The target is a bacterial shikimate kinase, the enzyme that phosphorylates shikimate on the route to aromatic amino acids. The site combines several loops with a helical face bearing aromatic and charged side chains. All structures and binding effects described here are computed, and none comes from a measurement.

Target sequence: MRIAILGNSGSGKSTLAQWLASTAGAALLDLDTVAWEPGKIAVPRSPEAAAEEVGDFCSRHKKWVVEGCYAGLVSITFARDPLLVFLNPGEEQCVANCQSRPWEPHKYSSQTEQDERLAFLLSWVRQYYSRQGDMSLDGHRECFATYAGQKVEVTAKPRLDPPAPEVLAWLR

Starting minibinder: MSAGDIELIREIAWYIRENLASDADALARAKRIFEELSEDPEGDEVDELLDRLERLIEESPKAAQMRAAFEELRGIFDLIRRR

A model of the two together, with the target as the first chain:
């Protein structure tokens, strides 16, 4: 099992990836762990360095799941002929998933403050559907279309409890 | 800063880097600004750093593609710094 998962924030990538990796005994790579410089919150790693780490991960593990919103990094996995899963449940679902985040009183002075900051994340999540590039609907569709191996576009939240038959088929 | 604040800031930084990738000088200048923002995201210099980033973006032939992302970035830093 080698699976690459592509999609917007709020699309359910992390949940699906964790479930697949745990169920199959596979290694998991969250692309956010390679996308920026260690110890820096907002300094992106060079594309070459990030791509090299993705390639090294895929070489070290027989079974793996890679997930992220960075189409260029996801495409590094294509040399290993994975199943490509494009999670595209739509704008309303991605926004709803981000809105369901728990209240964090240790991080904010009030729920009103958390909601104000969440509004900026939601605006960014909505821009996915109209912007261009690596973290956009158009960029993800191009990445998906270009991949010649086995692939699936998922347009509804995948059922994991109990797992839908198509999700069970991906474990092979 | 929350996990959501960091997520937003990181994705915008990656996006700006992507749009500046063809201009090595602009890319290096943006990287420096993000390094300084990362060192003290609630500091007194954040407004100046964001002003420098905005000018860098507006000098780019891809300015139109980055404006909405920059507005989200400024908005979240303004809230993080609210006293």
């Amino acid at each position: 099992m080698r699976i690459a998962i592509l999609g917007n924030s709020g699309s359910g990538k992390s949940t699906l990836a964790q479930w697949l990796a745990s169920t199959a005994g596979a290694a998991l790579l969250d692309l956010d762990t390679v996308a920026w410089e260690p110890g820096k919150i907002a300094v992106p790693r060079s594309p070459e360095a990030a791509a090299e780490e993705v390639g090294d991960f895929c070489s070290r593990h027989k079974k793996w799941v890679v997930e992220g919103c960075y189409a260029g990094l996801v495409s590094i996995t294509f040399a290993r002929d994975p199943l490509l899963v494009f999670l595209n449940p739509g704008e309303e679902q991605c926004v709803a998933n981000c809105q369901s985040r728990p209240w964090e009183p240790h991080k904010y002075s009030s729920q009103t403050e958390q909601d104000e900051r969440l509004a900026f994340l939601l605006s960014w999540v909505r821009q996915y559907y109209s912007r261009q590039g690596d973290m956009s609907l158009d960029g993800h569709r191009e990445c998906f279309a270009t991949y010649a191996g086995q692939k699936v576009e998922v347009t509804a939240k995948p059922r994991l409890d109990p797992p839908a038959p198509e999700v069970l088929a991906w474990l092979r | 800063m929350s996990a959501g604040d960091i997520e937003l800031i990181r994705e915008i930084a990656w996006y700006i880097r992507e749009n500046l990738a063809s201009d090595a000088d602009a890319l290096a200048r943006a990287k420096r600004i993000f390094e300084e923002l990362s060192e003290d995201p609630e500091g007194d210099e954040v407004d100046e750093l964001l002003d420098r980033l905005e000018r860098l973006i507006e000098e780019s032939p891809k300015a139109a593609q980055m404006r909405a992302a920059f507005e989200e970035l400024r908005g979240i830093f303004d809230l993080i710094r609210r006293r």

The binder's first helix lies across target Trp36, Tyr70, Trp124 and Met135. Its second helix meets the target loop around Ala42, and its fourth runs along target Arg117, Phe120 and Trp124. Each mutant is built on and compared with the baseline, the best design so far.

Once Ile9Leu and Glu72Tyr are introduced, the predicted interaction weakens, and both are dropped. Binder position 9 only grazes target Ala42 either way. Tyr72 trades a hydrogen bond to target Ser123 for one to Gln127 and covers more of that helix, while binder Leu8, Phe34 and Ile76 lose some packing. The large ring may unsettle the fit, but neither edit is isolated.

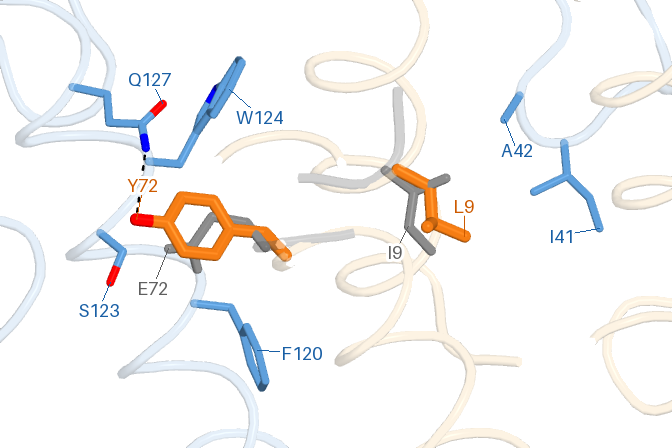
Glu72Tyr and Ile9Leu near target Ala42, Phe120, Trp124 and Gln127, with old side chains gray, new ones orange and target residues blue. Throughout, dashed lines are the polar contacts of just the one model drawn; the text counts only contacts that most of the models share.

In this model, Ile76Val appears to leave the binder worse at binding, so isoleucine stays. Ile76 rests against target Arg117, whereas the shorter valine meets Phe120, and binder Pro41 loses touch with target Ile41. Reduced reach toward Arg117 may matter in this arrangement.

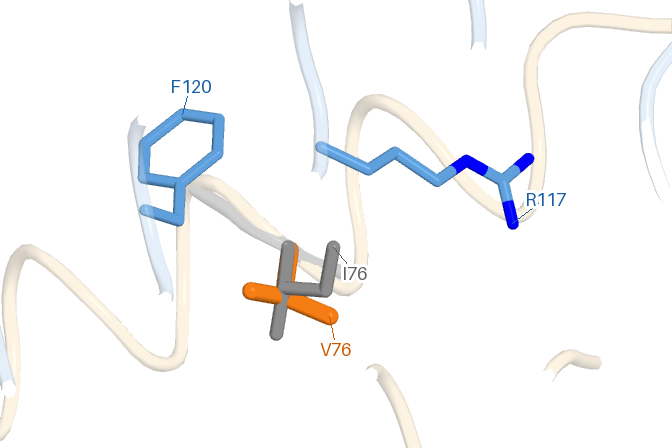
Ile76Val beside target Arg117 and Phe120.

The Tyr15His mutant is compared with the baseline, and its predicted binding is judged better. It becomes the new baseline. Tyrosine lies against target Trp124 and Arg131, and histidine keeps only Trp124. A smaller polar ring may sit more comfortably there, though the contacts offer no clear explanation.

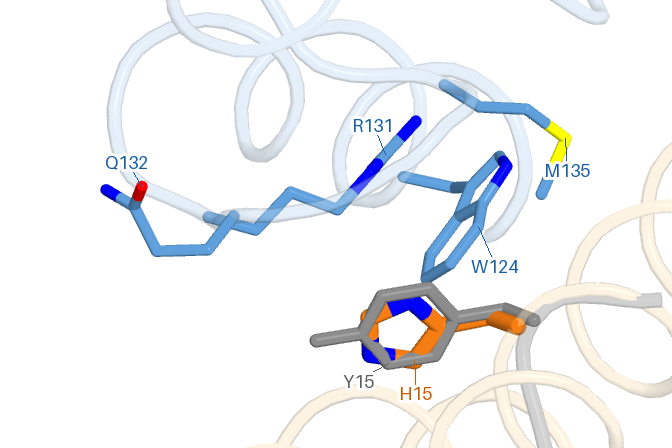
Tyr15His among target Trp124, Arg131, Gln132 and Met135.

The mutant assessed here carries Glu11Asp and Ala13Arg, and its computed binding is on par with the baseline, which stands. The shorter Asp11 loses hydrogen bonds to target Ser9 and Trp124 and sits near the like charge of target Asp32. Arg13 leaves target Trp36 but hydrogen bonds to the backbone of Ala42. Loss and gain may cancel.

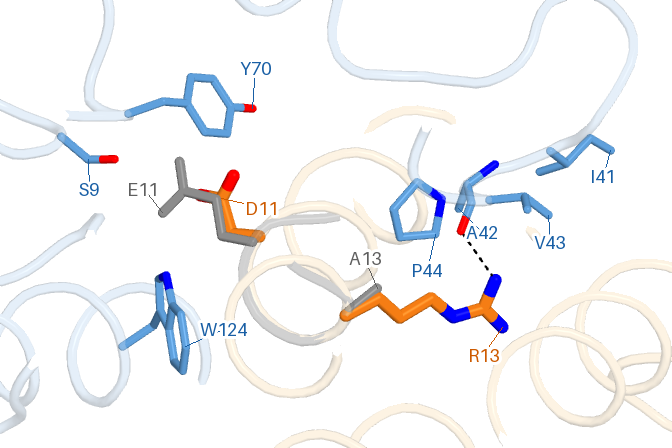
Glu11Asp and Ala13Arg with target Ser9, Ala42 and Trp124.

A change is made to the binder, Ala3Lys, and predicted binding is about the same. Either side chain merely brushes target Glu104, so the added positive charge finds no steady partner. The edit is not kept.

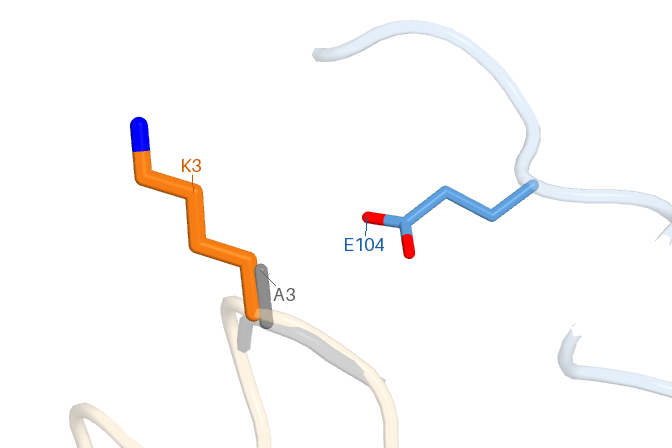
Ala3Lys near target Glu104.

When Arg10Lys, Ala13Gly, Glu35Phe and Ala68Glu go into the binder, predicted affinity falls, and the set is discarded. Lys10 keeps target Trp36 but loses arginine's packing and backbone hydrogen bond with Ile41. Gly13 all but loses target Trp36 and may loosen the binder's helix. New contacts from Phe35 to target Lys40 and from Glu68 to target Gln127 apparently do not compensate.

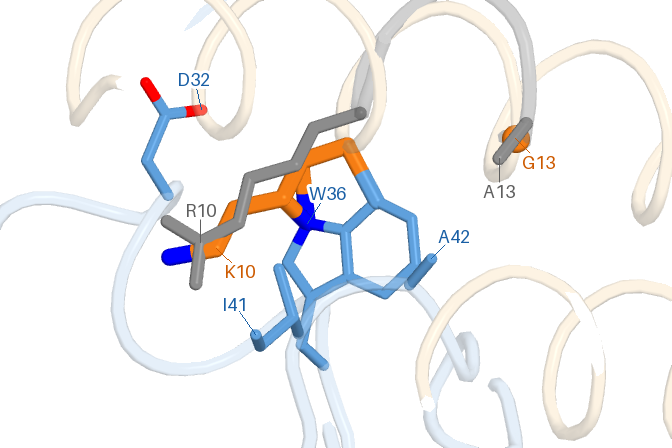
Arg10Lys and Ala13Gly beside target Trp36, Ile41 and Ala42.

Once Ser2Lys, Trp14Asn, Ile80Gln and Arg82Asn are introduced, the modelled interaction weakens, and the baseline stays. Trp14 fills a pocket formed by target Ala35, Trp36, Pro44, Tyr70, Leu73 and Met135 and hydrogen bonds to Asp134. Asparagine reaches only Trp36 and Met135. Lys2 gains a salt bridge to target Glu113, but Asn82 gives one up with target Glu116, and Gln80 scarcely reaches target Arg117. The emptied pocket is the likeliest cause, although it is not tested alone.

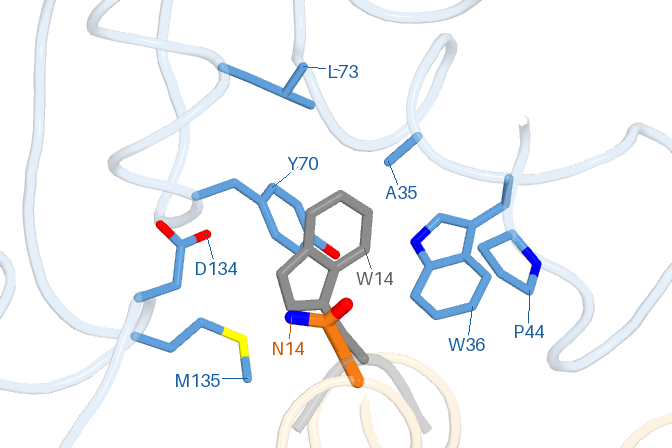
Trp14Asn among target Ala35, Trp36, Pro44, Tyr70, Leu73 and Met135.

In this model, Ile9Val, Glu11Gln, Glu72Gly and Leu79Tyr appear to make binding worse, and none is retained. Gln11 preserves the hydrogen bonds to target Ser9 and Trp124, and Val9 settles against target Ala42. Gly72, however, forfeits hydrogen bonds to target Ser123 and Gln127, while Tyr79 leaves target Phe120 for Glu113 and a hydrogen bond to Glu116. This suggests the cost lies along the binder's fourth helix.

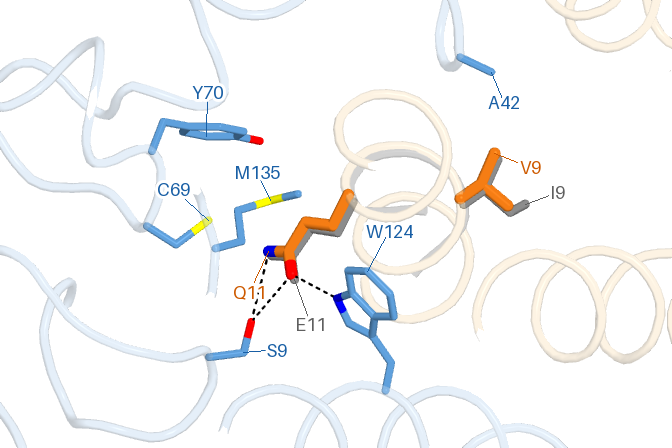
Glu11Gln and Ile9Val with target Ser9, Ala42, Cys69 and Trp124.

The Leu8Val and Ala13Val mutant is compared with the baseline, and its predicted binding is judged equivalent. Val8 loses target Phe120 but keeps Leu121 and Trp124, while Val13 adds target Pro44. Nonpolar surface removed at one position may be repaid at the other. Neither edit carries forward.

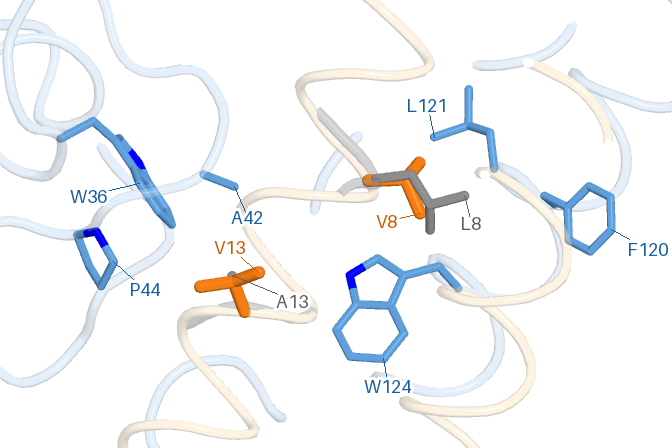
Leu8Val and Ala13Val with target Trp36, Pro44, Phe120 and Trp124.

Here it is Ser38Tyr that is assessed, and its computed binding is weaker than the baseline's, so serine remains. The small serine hydrogen bonds to the backbone of target Ala42 and touches Lys40. Tyrosine lies against target Ile41 and Ala42 without that bond, probably because its hydroxyl is held too far out.

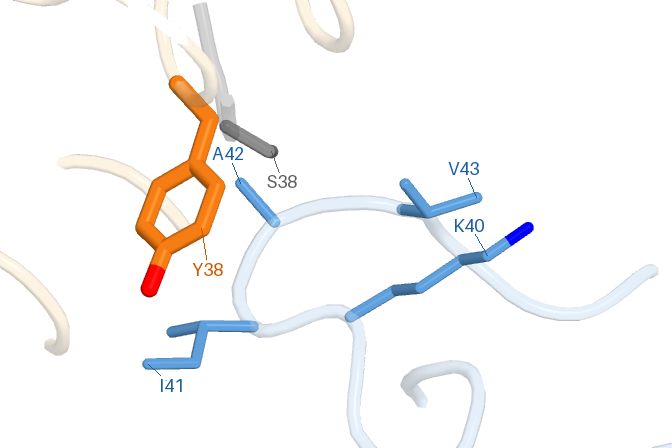
Ser38Tyr beside target Lys40, Ile41, Ala42 and Val43.

The binder receives Arg10Gln and Glu35Leu, and the predicted outcome is essentially no change. Gln10 loses target Ile41, as lysine did, and Leu35 adds target Lys40, as phenylalanine did. The earlier decline with those residues may therefore owe more to Gly13 or Glu68 than to losing Ile41. The baseline stands.

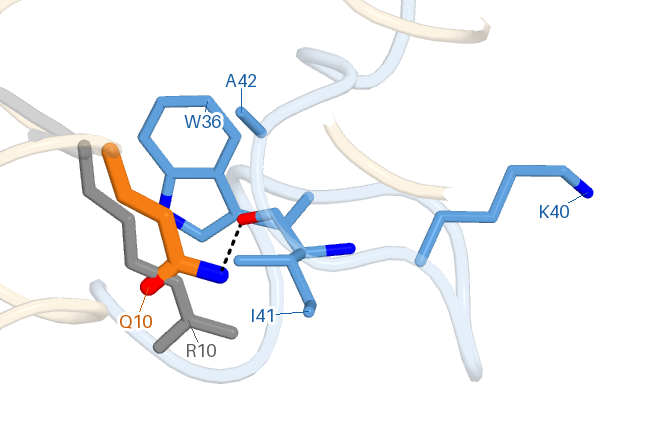
Arg10Gln near target Trp36, Lys40, Ile41 and Ala42.

When Ile9Ser and Leu79Phe go into the binder, expected affinity falls, and both are set aside. Phe79 meets target Glu116, Arg117 and Phe120 just as leucine does, and binder position 9 remains marginal to the interface. These contacts do not explain the decline. Polar serine may support the binder's own fold less well than isoleucine.

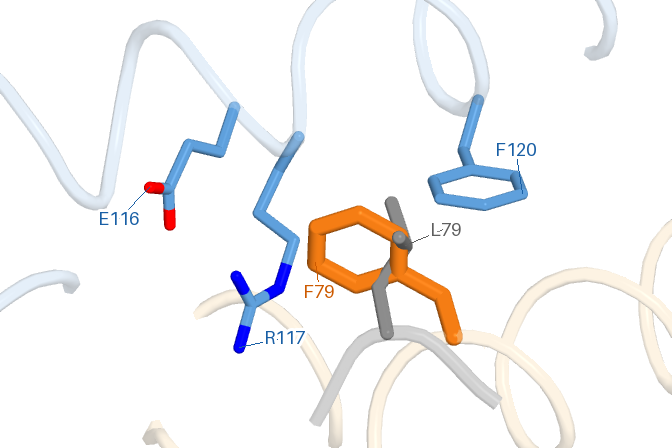
Leu79Phe with target Glu116, Arg117 and Phe120.

Once Asn19Gln and Glu35Gln are introduced, the predicted interaction strengthens, and both join the baseline. Asn19 has no lasting partner on the target, whereas the longer glutamine hydrogen bonds to the backbone of target Gln132. Gln35 sheds a negative charge and eases away from target Val43. Either the added reach or the lost charge could be responsible.

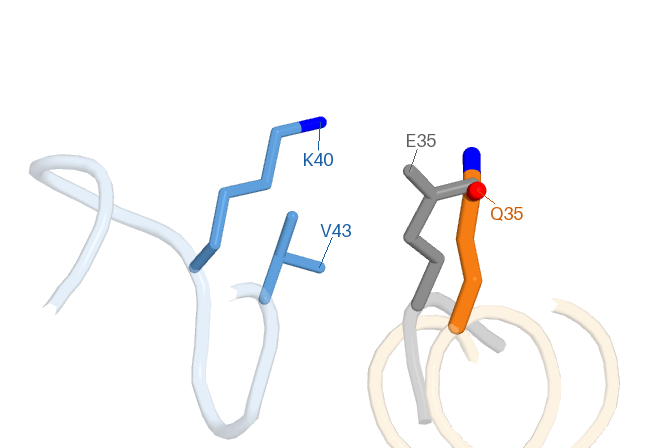
Glu35Gln near target Lys40 and Val43.

In this model, Met1Trp and Glu7Trp appear to leave the binder far worse at binding, and both are rejected. Trp1 touches target Ile41 as methionine does. Trp7 gains packing with target Ser9, Leu121 and Trp124 and removes a like charge near Asp32, but sacrifices the salt bridge to Lys107. Binder Ala3 and Gly4 also lose their backbone hydrogen bonds to that lysine. Bulk in this polar spot plausibly displaces the start of the helix, though Trp1 may contribute.

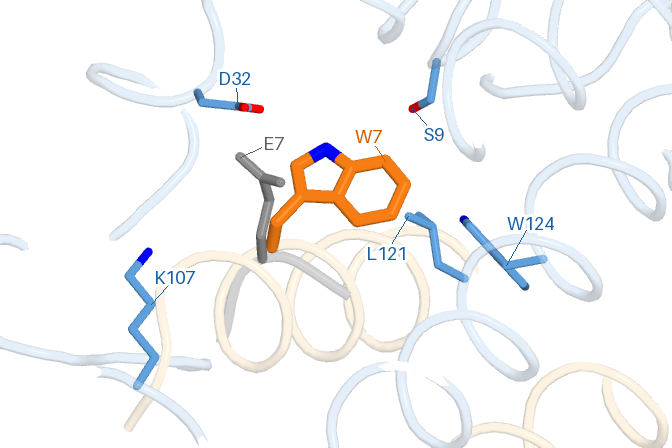
Glu7Trp among target Ser9, Asp32, Lys107, Leu121 and Trp124.

Ile76Val is now compared with the current baseline, and its predicted binding is judged equivalent. Here isoleucine already rests on target Phe120 rather than Arg117, and valine does the same. With no contact to lose, the edit may escape its earlier cost. Isoleucine stays.

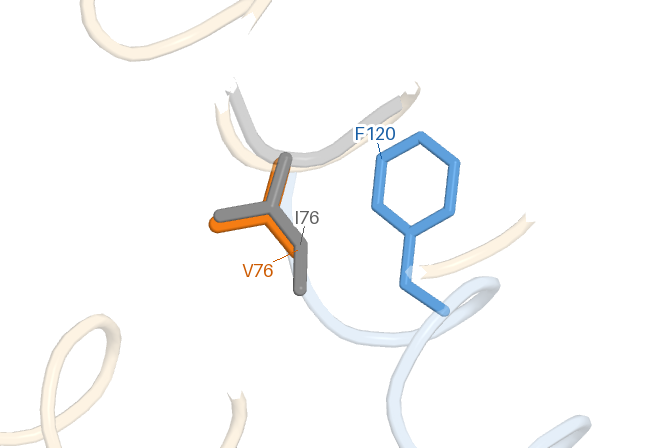
Ile76Val beside target Phe120.

The mutant assessed here carries Arg17Leu, Ala68Gly, Ala69Ser and Glu72Ile, and its computed binding is stronger than the baseline's, so all are kept. Ile72 gives up a hydrogen bond to target Ser123 but adds Trp124 to its packing with Phe120 and Ser123. A branched hydrocarbon plausibly suits this aromatic patch better than a carboxylate. Leu17 keeps target Pro44 while losing a hydrogen bond to Ala42. The Gly68 backbone hydrogen bonds to target Gln127, and Ser69 retains alanine's contacts. The credit belongs to the group.

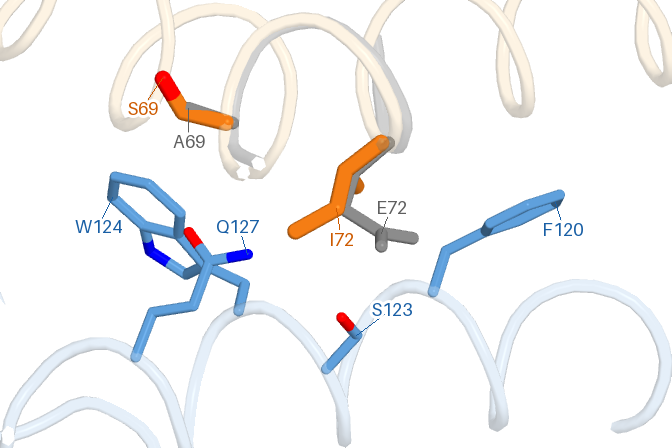
Glu72Ile and Ala69Ser with target Phe120, Ser123, Trp124 and Gln127.

This mutant is the best design overall, carrying Tyr15His, Arg17Leu, Asn19Gln, Glu35Gln, Ala68Gly, Ala69Ser and Glu72Ile. Its predicted binding is far better than the starting design's, and its interface is modelled with confidence.

Final sequence: MSAGDIELIREIAWHILEQLASDADALARAKRIFQELSEDPEGDEVDELLDRLERLIEESPKAAQMRGSFEILRGIFDLIRRR

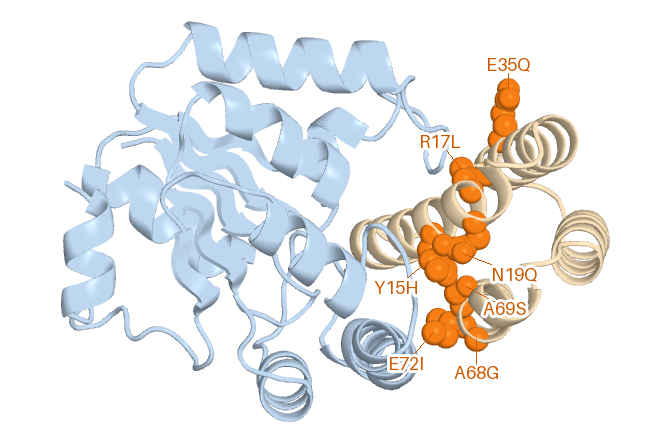
The final complex, with the target pale blue, the binder pale orange and side chains that differ from the start as orange spheres.

The predictions favor a binder that covers this target's nonpolar patches. Binder Trp14 supplies a large aromatic ring for the pocket around target Trp36, Tyr70 and Met135. Aliphatic side chains at binder Leu8, Ile12, Ile72, Ile76 and Leu79 cover the face bearing target Phe120 and Trp124. Beside them, histidine is favored over tyrosine at binder position 15, the only gain traced to a single edit. The other retained edits are supported only in groups, and the Gln19 hydrogen bond does not persist in the final model.

Around that core, the predictions favor polar side chains of suitable length: binder Glu7 pairing with target Lys107, binder Glu11 reaching target Ser9 and Trp124, and a small binder Ser38 bonding to the backbone of target Ala42. Binder positions 3, 10, 13 and 35 tolerate some variation. The models argue against bulky rings at binder position 38 and, with less certainty because the edits came in company, at 7, 72 and 79. With the same caution, they disfavor shrinking Trp14, replacing Ile9, or placing glycine at binder positions 13 or 72.